Target, a plant Sm domain-containing protein: MSGDAASAQPTGSAKTPNDFLKSIKGRPVVVKLNSGVDYRGILACLDGYMNIAMEQTEEYVNGQLKNKYGDAFIRGNNVLYISTTKMTLGD

Starting binder, a 94-residue minibinder: SSEEEEEEIEELIILALNIIFEIMREIREMRERGEEGVLSEESEEKFLRILRERFEEAAEREAGVSADDPRVRDLLESAMAFLRSMFEELRRQQ

A model of the two together, with the target as the first chain:
């Protein structure tokens, strides 16, 4: 009797930190830094320090493309905000 | 439509992520000011309430999705789990 309670738990509704990380992985984003630099790319991972791993990353400064590189790591304390890349007029 | 539902989910995810960044920034600023108890259980519970309140409000106002929507509830639960894990990590670093 005492050991059967675990099998009756609604474990499918329990969420973990990894569930959140899975929901954000693979999403195209723009990461704006406190410096004003924007990084546009694919969000790959977020660690426990809020550092961001991105793929296919392009660096923009004042709206001008300055660099293209594959993988990038962005320190979390430099992040001002994140936005979607899907905002386009008329879509 | 399913396209509208996917756009709602993306917006919800970005909203949750930004709120977590805002909270973590506030925590960092409080610690830099030398405030006490920033990583206490009381502070953690306060910030978890802030995450819930801000996310539910933003979901309705920004994404047009009810706080009772299962997607909002599920994402919020996972986001809260993530924020709680960040408090655990910050405590380990002290």
């Amino acid at each position: 009797m005492s050991g059967d309670a675990a099998s009756a738990q609604p474990t499918g509704s329990a969420k973990t930190p990894n569930d959140f990380l899975k929901s954000i992985k693979g999403r195209p984003v723009v990461v704006k830094l406190n410096s004003g630099v924007d990084y546009r790319g694919i969000l790959a991972c977020l660690d426990g320090y809020m550092n961001i791993a991105m793929e296919q990353t392009e660096e923009y400064v004042n709206g001008q493309l300055k660099n293209k590189y594959g993988d990038a790591f962005i320190r979390g304390n430099n992040v001002l905000y994140i936005s979607t890349t899907k905002m386009t007029l008329g879509d | 439509s399913s396209e509208e539902e996917e756009e709602e989910i993306e917006e919800l995810i970005i909203l949750a992520l930004n709120i977590i960044f805002e909270i973590m920034r506030e925590i960092r600023e409080m610690r830099e000011r030398g405030e006490e108890g920033v990583l206490s259980e009381e502070s953690e519970e306060k910030f978890l309430r802030i995450l819930r309140e801000r996310f539910e409000e933003a979901a309705e106002r920004e994404a047009g999705v009810s706080a009772d929507d299962p997607r909002v509830r599920d994402l919020l639960e996972s986001a809260m789990a993530f924020l709680r894990s960040m408090f655990e990590e910050l405590r380990r670093q002290q």

The binder's first and third helices lie against the site. Helix 1 meets a hydrophobic patch around target Phe20, Met50 and Ile82, with target Arg27 and Lys86 at one end. Helix 3 runs from target Lys15 past Pro17 and Phe20 to Tyr49. All structures and binding changes here are computed predictions, not experimental observations. Each design edits the parent sequence, the best binder so far.

Problem: Binder Ile13 touches target Ser23, Ile24 and Arg27; binder Phe21 sits among target Leu46, Met50, Ile52, Val79 and Ile82; and binder Ser85 meets target Pro17. What happens with Ile13 to Trp, Phe21 to Ile and Ser85 to Val?

Solution: Predicted affinity is much lower. Ile21 no longer reaches target Leu46 or Ile52, Trp13 loses target Ser23, and Val85 keeps its partner. An underfilled pocket at position 21 may contribute.

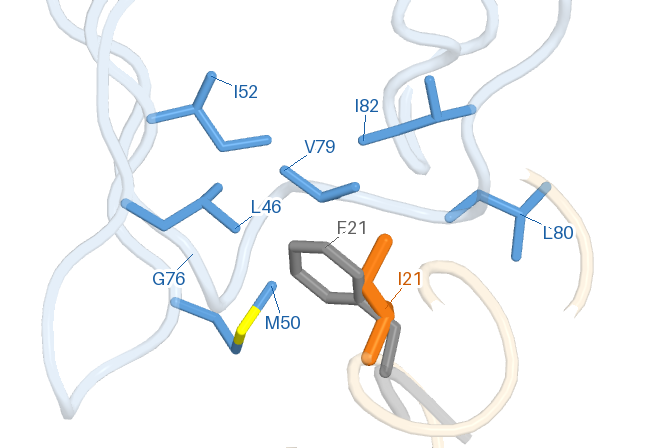
Phe21 to Ile near target Leu46, Met50 and Ile52, with the old side chain gray, the new one orange and target residues blue. The close-ups each come from a single predicted structure, whose polar contacts are dashed; the text counts only contacts that most of the models share.

Problem: Binder Glu10 forms salt bridges with target Arg27 and Lys86. How does Glu10 to Trp fare alongside Phe21 to Tyr in the hydrophobic pocket?

Solution: The pair is predicted to be neutral, and the parent sequence stays. Tyr21 adds a hydrogen bond to the target Met50 backbone, while Trp10 trades the salt bridges for contact with target Ile24, Arg27 and Val29. A gain and a loss may cancel.

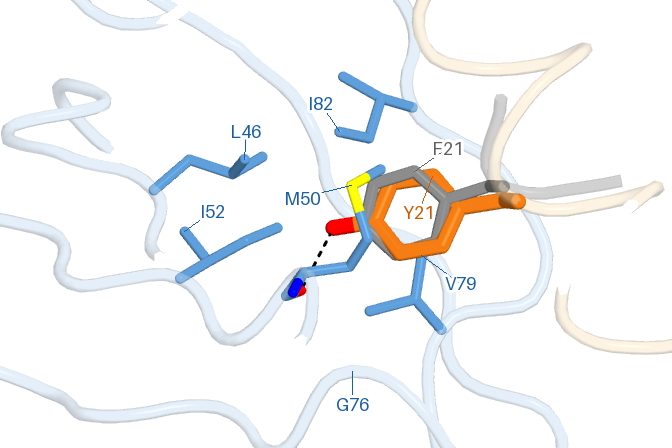
Phe21 to Tyr among target Met50, Gly76, Val79 and Ile82.

Problem: Binder Ile20 rests on target Phe20 and Met50, binder Arg28 touches target Asn77, and binder Glu89 hydrogen-bonds to target Tyr49. What follows from Ile20 to Arg, Arg28 to Gln and Glu89 to Asp?

Solution: The design underperforms badly in silico. The binder shifts, Arg20 keeps only target Met50, Gln28 has no stable partner, and Asp89 hardly reaches target Tyr49. Charge on a hydrophobic patch and shortened polar side chains are both plausible costs.

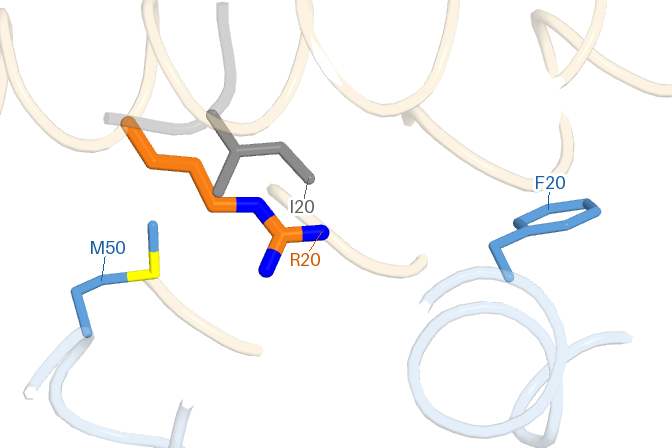
Ile20 to Arg beside target Phe20 and Met50.

Problem: Binder Asp74 touches target Lys15, and binder Ser78 fits against target Lys15, Asp19 and Phe20. What do Asp74 to Tyr and Ser78 to Phe do, together with Ile13 to Trp near target Arg27?

Solution: They are predicted to be strongly deleterious. Trp13 hydrogen-bonds to target Ser23, but Tyr74 finds no lasting contact and Phe78 retains only target Lys15. Nearby helix 3 contacts also disappear, suggesting that this stretch lies too close for large rings.

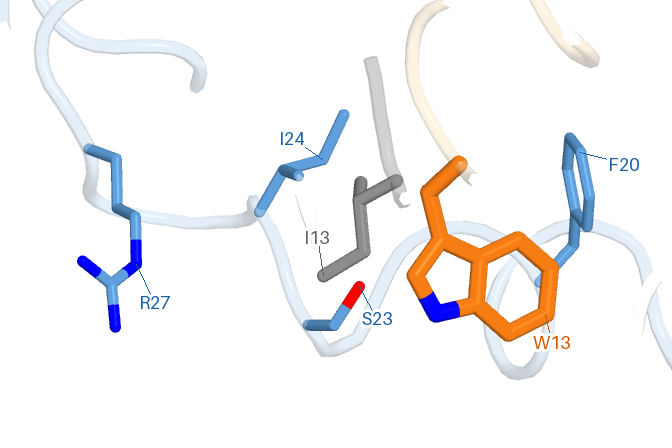
Ile13 to Trp with target Phe20, Ser23, Ile24 and Arg27.

Problem: Binder Ile14 leans on target Ile82, and binder Ala81 on target Thr16 and Pro17. How do Ile14 to Thr and Ala81 to Gly fare with Glu10 to Tyr at the salt bridges?

Solution: Predicted affinity is lower. Tyr10 hydrogen-bonds to target Arg27 but cannot pair charges, Thr14 moves to target Ser83, and Gly81 only grazes target Pro17. Glycine removes a useful methyl group and may also loosen the helix.

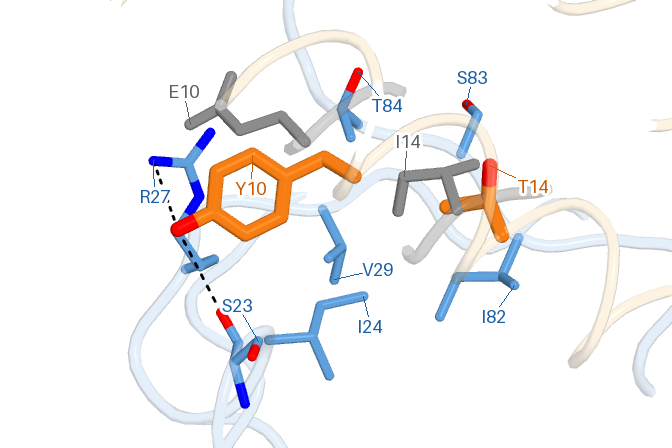
Glu10 to Tyr and Ile14 to Thr near target Arg27, Ile82 and Ser83.

Problem: Binder Arg25 hydrogen-bonds to the backbone of target Val79 and Leu80. What is the effect of Arg25 to Val, with Ile13 to Tyr beside target Ile24 and Arg27?

Solution: This design underperforms in silico. Tyr13 exchanges target Arg27 for Phe20, and Val25 touches target Met50. Valine's side chain cannot donate hydrogen bonds, which may account for part of the loss.

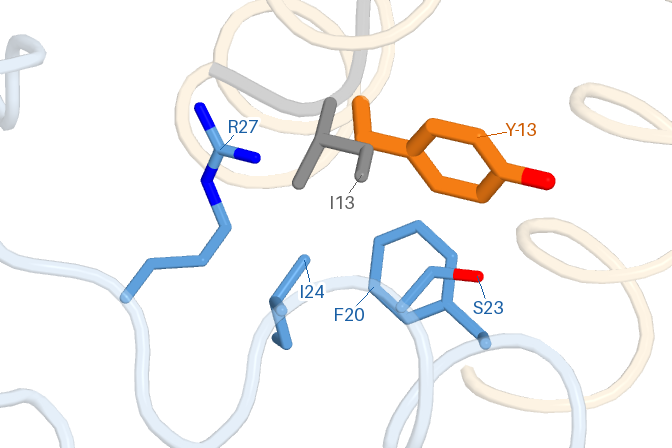
Ile13 to Tyr next to target Phe20, Ser23, Ile24 and Arg27.

Problem: Binder Asn18 hydrogen-bonds to the target Ile82 backbone, binder Ala79 touches target Phe20, and binder Phe82 spans target Pro17, Phe20, Leu21, Leu46 and Met50. What about Asn18 to Phe, Ala79 to Ser and Phe82 to Met?

Solution: The combination is predicted to be deleterious. Phe18 meets target Tyr81 but forfeits the hydrogen bond, Ser79 keeps its contact, and Met82 loses target Leu46 and Met50. Both the missing polar anchor and the thinner packing probably matter.

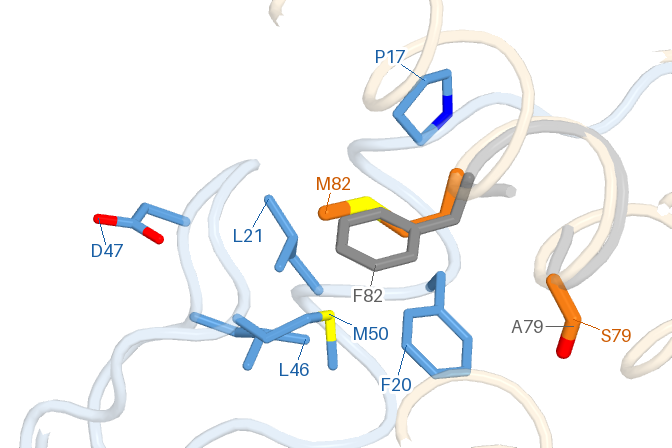
Phe82 to Met and Ala79 to Ser near target Pro17, Phe20, Leu21 and Leu46.

Problem: Binder Met86 lies along target Gly48, Tyr49 and Met50. How does Met86 to Gln fare with Phe21 to Met in the pocket?

Solution: Predicted affinity is about the same, so the parent sequence is retained. Met21 reaches most of the ring's partners, including target Leu46 and Ile52. Gln86 hydrogen-bonds to the target Gly48 backbone, perhaps compensating for its reduced packing.

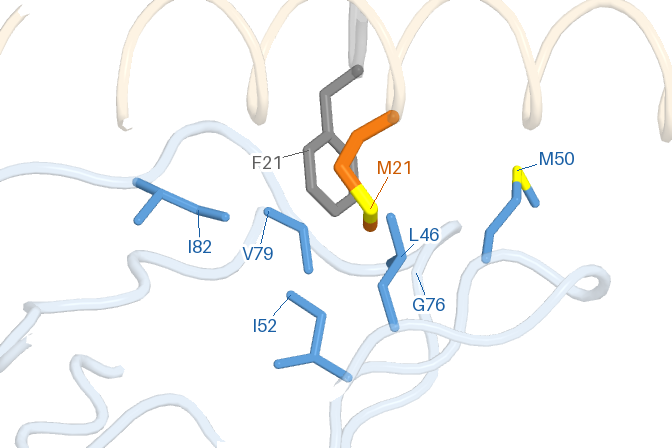
Phe21 to Met among target Leu46, Met50, Ile52 and Val79.

Problem: Binder Leu17, within helix 1, contacts target Phe20 and Ile82. What comes of Leu17 to Pro, plus Arg28 to Glu beside target Asn77?

Solution: The design underperforms severely in silico, and no reliable binding arrangement emerges. Proline lacks the backbone NH that a helix needs, so it likely disrupts this binding face. The charge reversal cannot be judged separately.

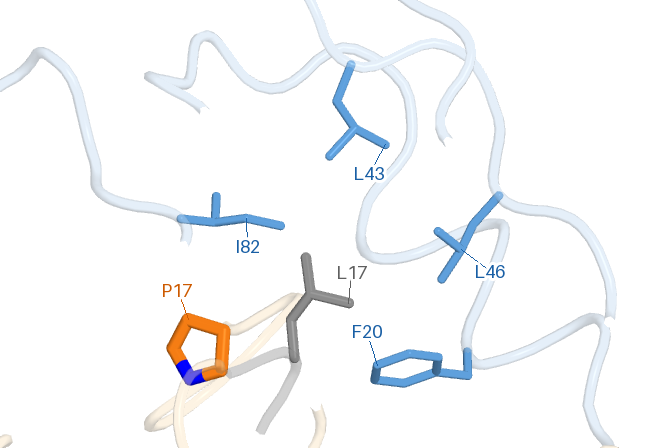
Leu17 to Pro, overlaid on the parent's pose, with target Phe20, Leu43, Leu46 and Ile82.

Problem: Binder Glu42, on helix 2, has no persistent target contact, while binder Phe21 fills the pocket by target Met50. What do Phe21 to Tyr and Glu42 to Ala give?

Solution: They are predicted to be beneficial, and both enter the parent sequence. Tyr21 retains most of the ring's packing, reaches target Gly76 and hydrogen-bonds to the target Met50 backbone. Ala42 stays off the interface. Tyrosine is the likelier contributor, although an indirect effect of alanine remains possible.

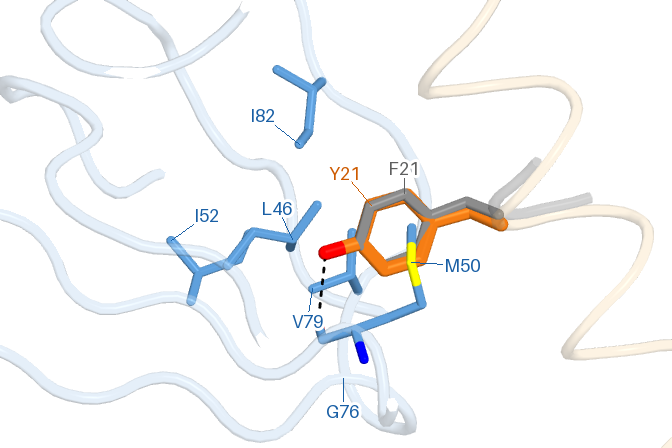
Phe21 to Tyr with target Met50, Ile52, Gly76, Val79 and Ile82.

Problem: Binder Tyr21 now bonds to the target Met50 backbone, and binder Phe82 occupies the neighboring hydrophobic surface. What happens with Tyr21 to Leu and Phe82 to Tyr?

Solution: Predicted affinity falls sharply. Leu21 loses the hydrogen bond and touches only target Met50 and Ile82. Tyr82 loses target Met50 and gains no hydrogen bond, so its hydroxyl may be poorly satisfied in these nonpolar surroundings.

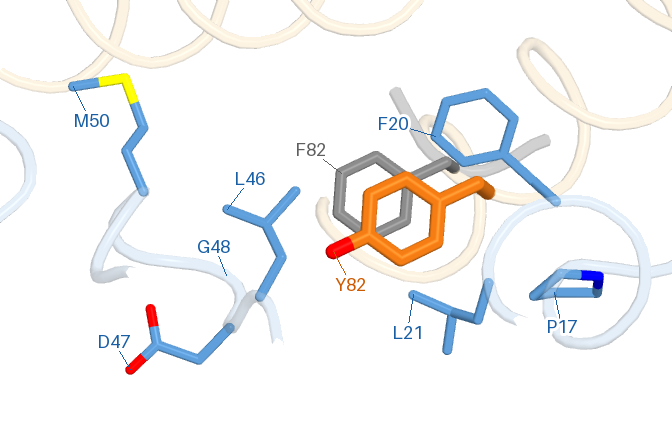
Phe82 to Tyr near target Pro17, Phe20, Leu21, Leu46 and Met50.

Problem: Binder Ile14 still contacts target Ile82. How does Ile14 to Ala fare with Tyr21 to Leu in the pocket?

Solution: It underperforms the parent sequence in silico. Ala14 merely brushes target Ile82 and Thr84, and Leu21 contacts only target Met50 and Val79. Leucine again seems to supply neither the ring's reach nor its hydrogen bond.

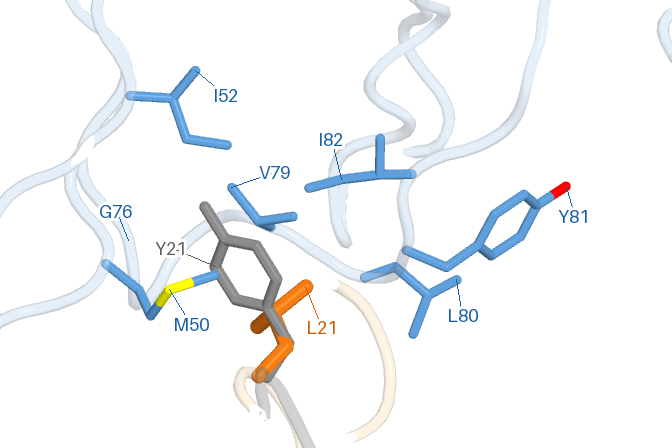
Tyr21 to Leu beside target Met50, Ile52, Val79 and Ile82.

Problem: Binder Glu7 has no regular partner, whereas binder Asn18 and Tyr21 bond to the backbone of target Ile82 and Met50, respectively. What results from Glu7 to Leu, Asn18 to Val and Tyr21 to Met?

Solution: These edits are predicted to be deleterious. Leu7 remains unengaged, Val18 scarcely meets target Ile82, and Met21 touches target Leu46, Met50 and Ile82. Neither backbone hydrogen bond survives, a likely cost.

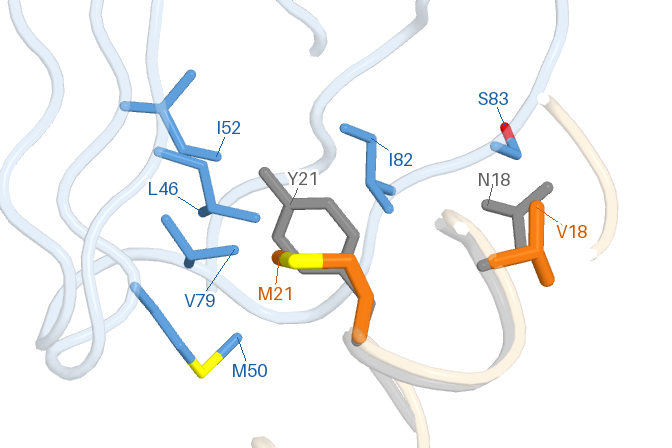
Tyr21 to Met and Asn18 to Val, with the parent overlaid on the new pose, near target Leu46, Met50 and Ile82.

Problem: Binder Ile13 covers target Ser23, Ile24 and Arg27, and binder Tyr21 sits in the pocket. What do Ile13 to Lys and Tyr21 to Lys do?

Solution: Predicted affinity is far lower. Lys13 hydrogen-bonds to the backbone of target Ser23, and Lys21 to that of target Val79 and Leu80. These bonds probably cannot repay the cost of placing positive charges in a hydrophobic pocket and near target Arg27.

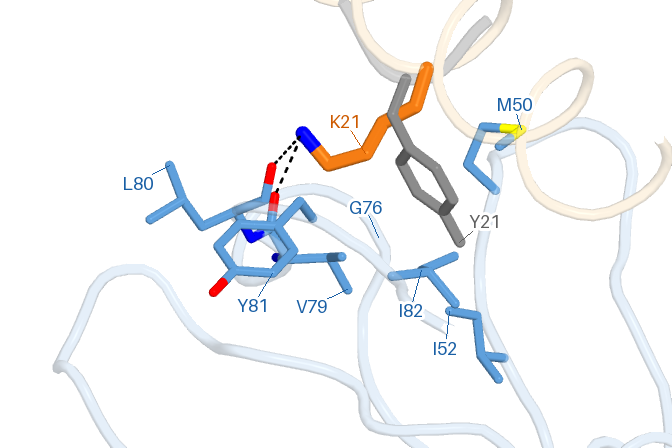
Tyr21 to Lys with target Met50, Val79, Leu80 and Ile82.

Problem: Binder Ala79 and Phe82 both meet target Phe20, and binder Glu89 bonds to target Tyr49. How do Ala79 to Arg, Phe82 to Trp and Glu89 to Ala fare?

Solution: They are predicted to be highly deleterious, and the binder cannot be placed with confidence. Without contacts to inspect, crowding around target Phe20 is only a guess, as is a cost from removing the glutamate.

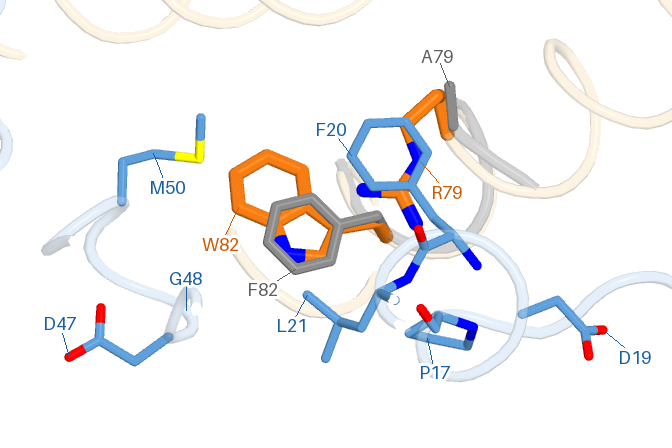
Phe82 to Trp and Ala79 to Arg, overlaid on the parent's pose, near target Pro17, Phe20 and Leu21.

Problem: In the current parent sequence, binder Glu10 touches target Thr84 and pairs with target Lys86. Binder Ile14 meets target Ile82, and binder Ile20 meets target Phe20 and Met50. What follows from Glu10 to Asp, Ile14 to Ala and Ile20 to Leu?

Solution: The design outperforms in silico and becomes the parent sequence, carrying all three edits. Asp10 forms a salt bridge with target Arg27 and touches target Pro28, while Ala14 and Leu20 keep their partners. Alanine and leucine favor helices more than isoleucine does, which may help. No edit can be credited alone, and Ala14 also appeared in a design that underperformed.

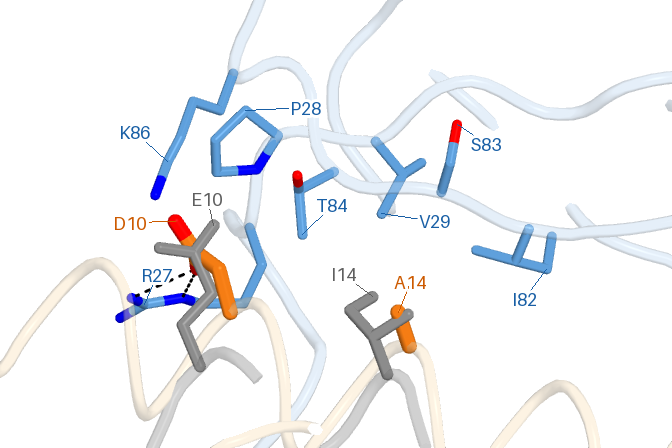
Glu10 to Asp and Ile14 to Ala near target Arg27, Pro28, Ile82 and Lys86.

Problem: Binder Ile13 now touches target Ile24 and Arg27, and binder Arg25 bonds to the target Val79 backbone. What about Ile13 to Tyr and Arg25 to Tyr?

Solution: Predicted affinity is much lower. Yet Tyr13 adds target Ser23, and Tyr25 hydrogen-bonds to the backbone of target Gly76 and Val79. The contacts do not explain this result.

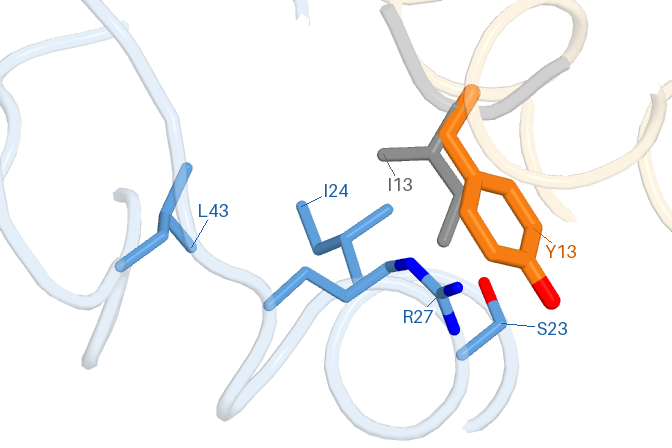
Ile13 to Tyr beside target Ser23, Ile24 and Arg27.

The best design combines Glu10 to Asp, Ile14 to Ala, Ile20 to Leu, Phe21 to Tyr and Glu42 to Ala. It far outperforms the starting binder in silico, and its interface is modelled with confidence.

Final sequence: SSEEEEEEIDELIALALNILYEIMREIREMRERGEEGVLSEASEEKFLRILRERFEEAAEREAGVSADDPRVRDLLESAMAFLRSMFEELRRQQ

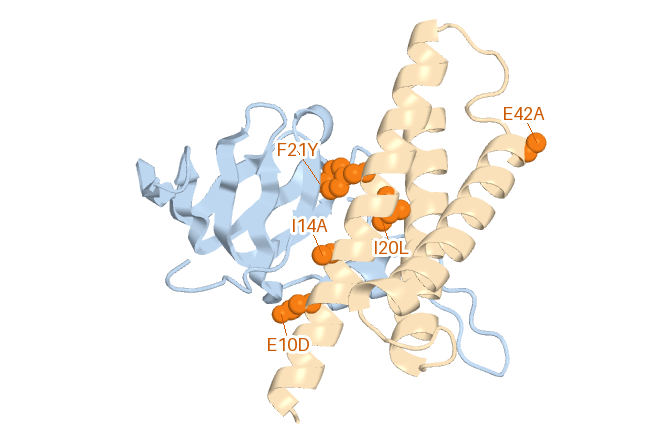
The final complex, with the target pale blue, the binder pale orange and side chains that differ from the start as orange spheres.

For this target, the predictions favor a hydrophobic core anchored by hydrogen bonds to exposed backbone. Binder Leu17, Leu20 and Phe82 surround target Phe20, while binder Tyr21 both fills the pocket and bonds to target Met50. Binder Asn18 and Arg25 hold the backbone of target Ile82 and Val79. Acidic side chains at binder positions 6, 7 and 10 complement target Arg27 and Lys86. Binder Ile13 covers target Ile24, small residues at binder positions 78, 79 and 81 let helix 3 lie close, and binder Glu89 reaches target Tyr49.

The predictions disfavor designs with proline or glycine in the binding helices, positive charge at binder positions 20 or 21, leucine or isoleucine at 21, aromatics or lysine at 13, bulk at 78 or 79, or replacements for binder Asn18, Arg25 and Phe82. Because edits always came in groups, these are tendencies rather than isolated effects.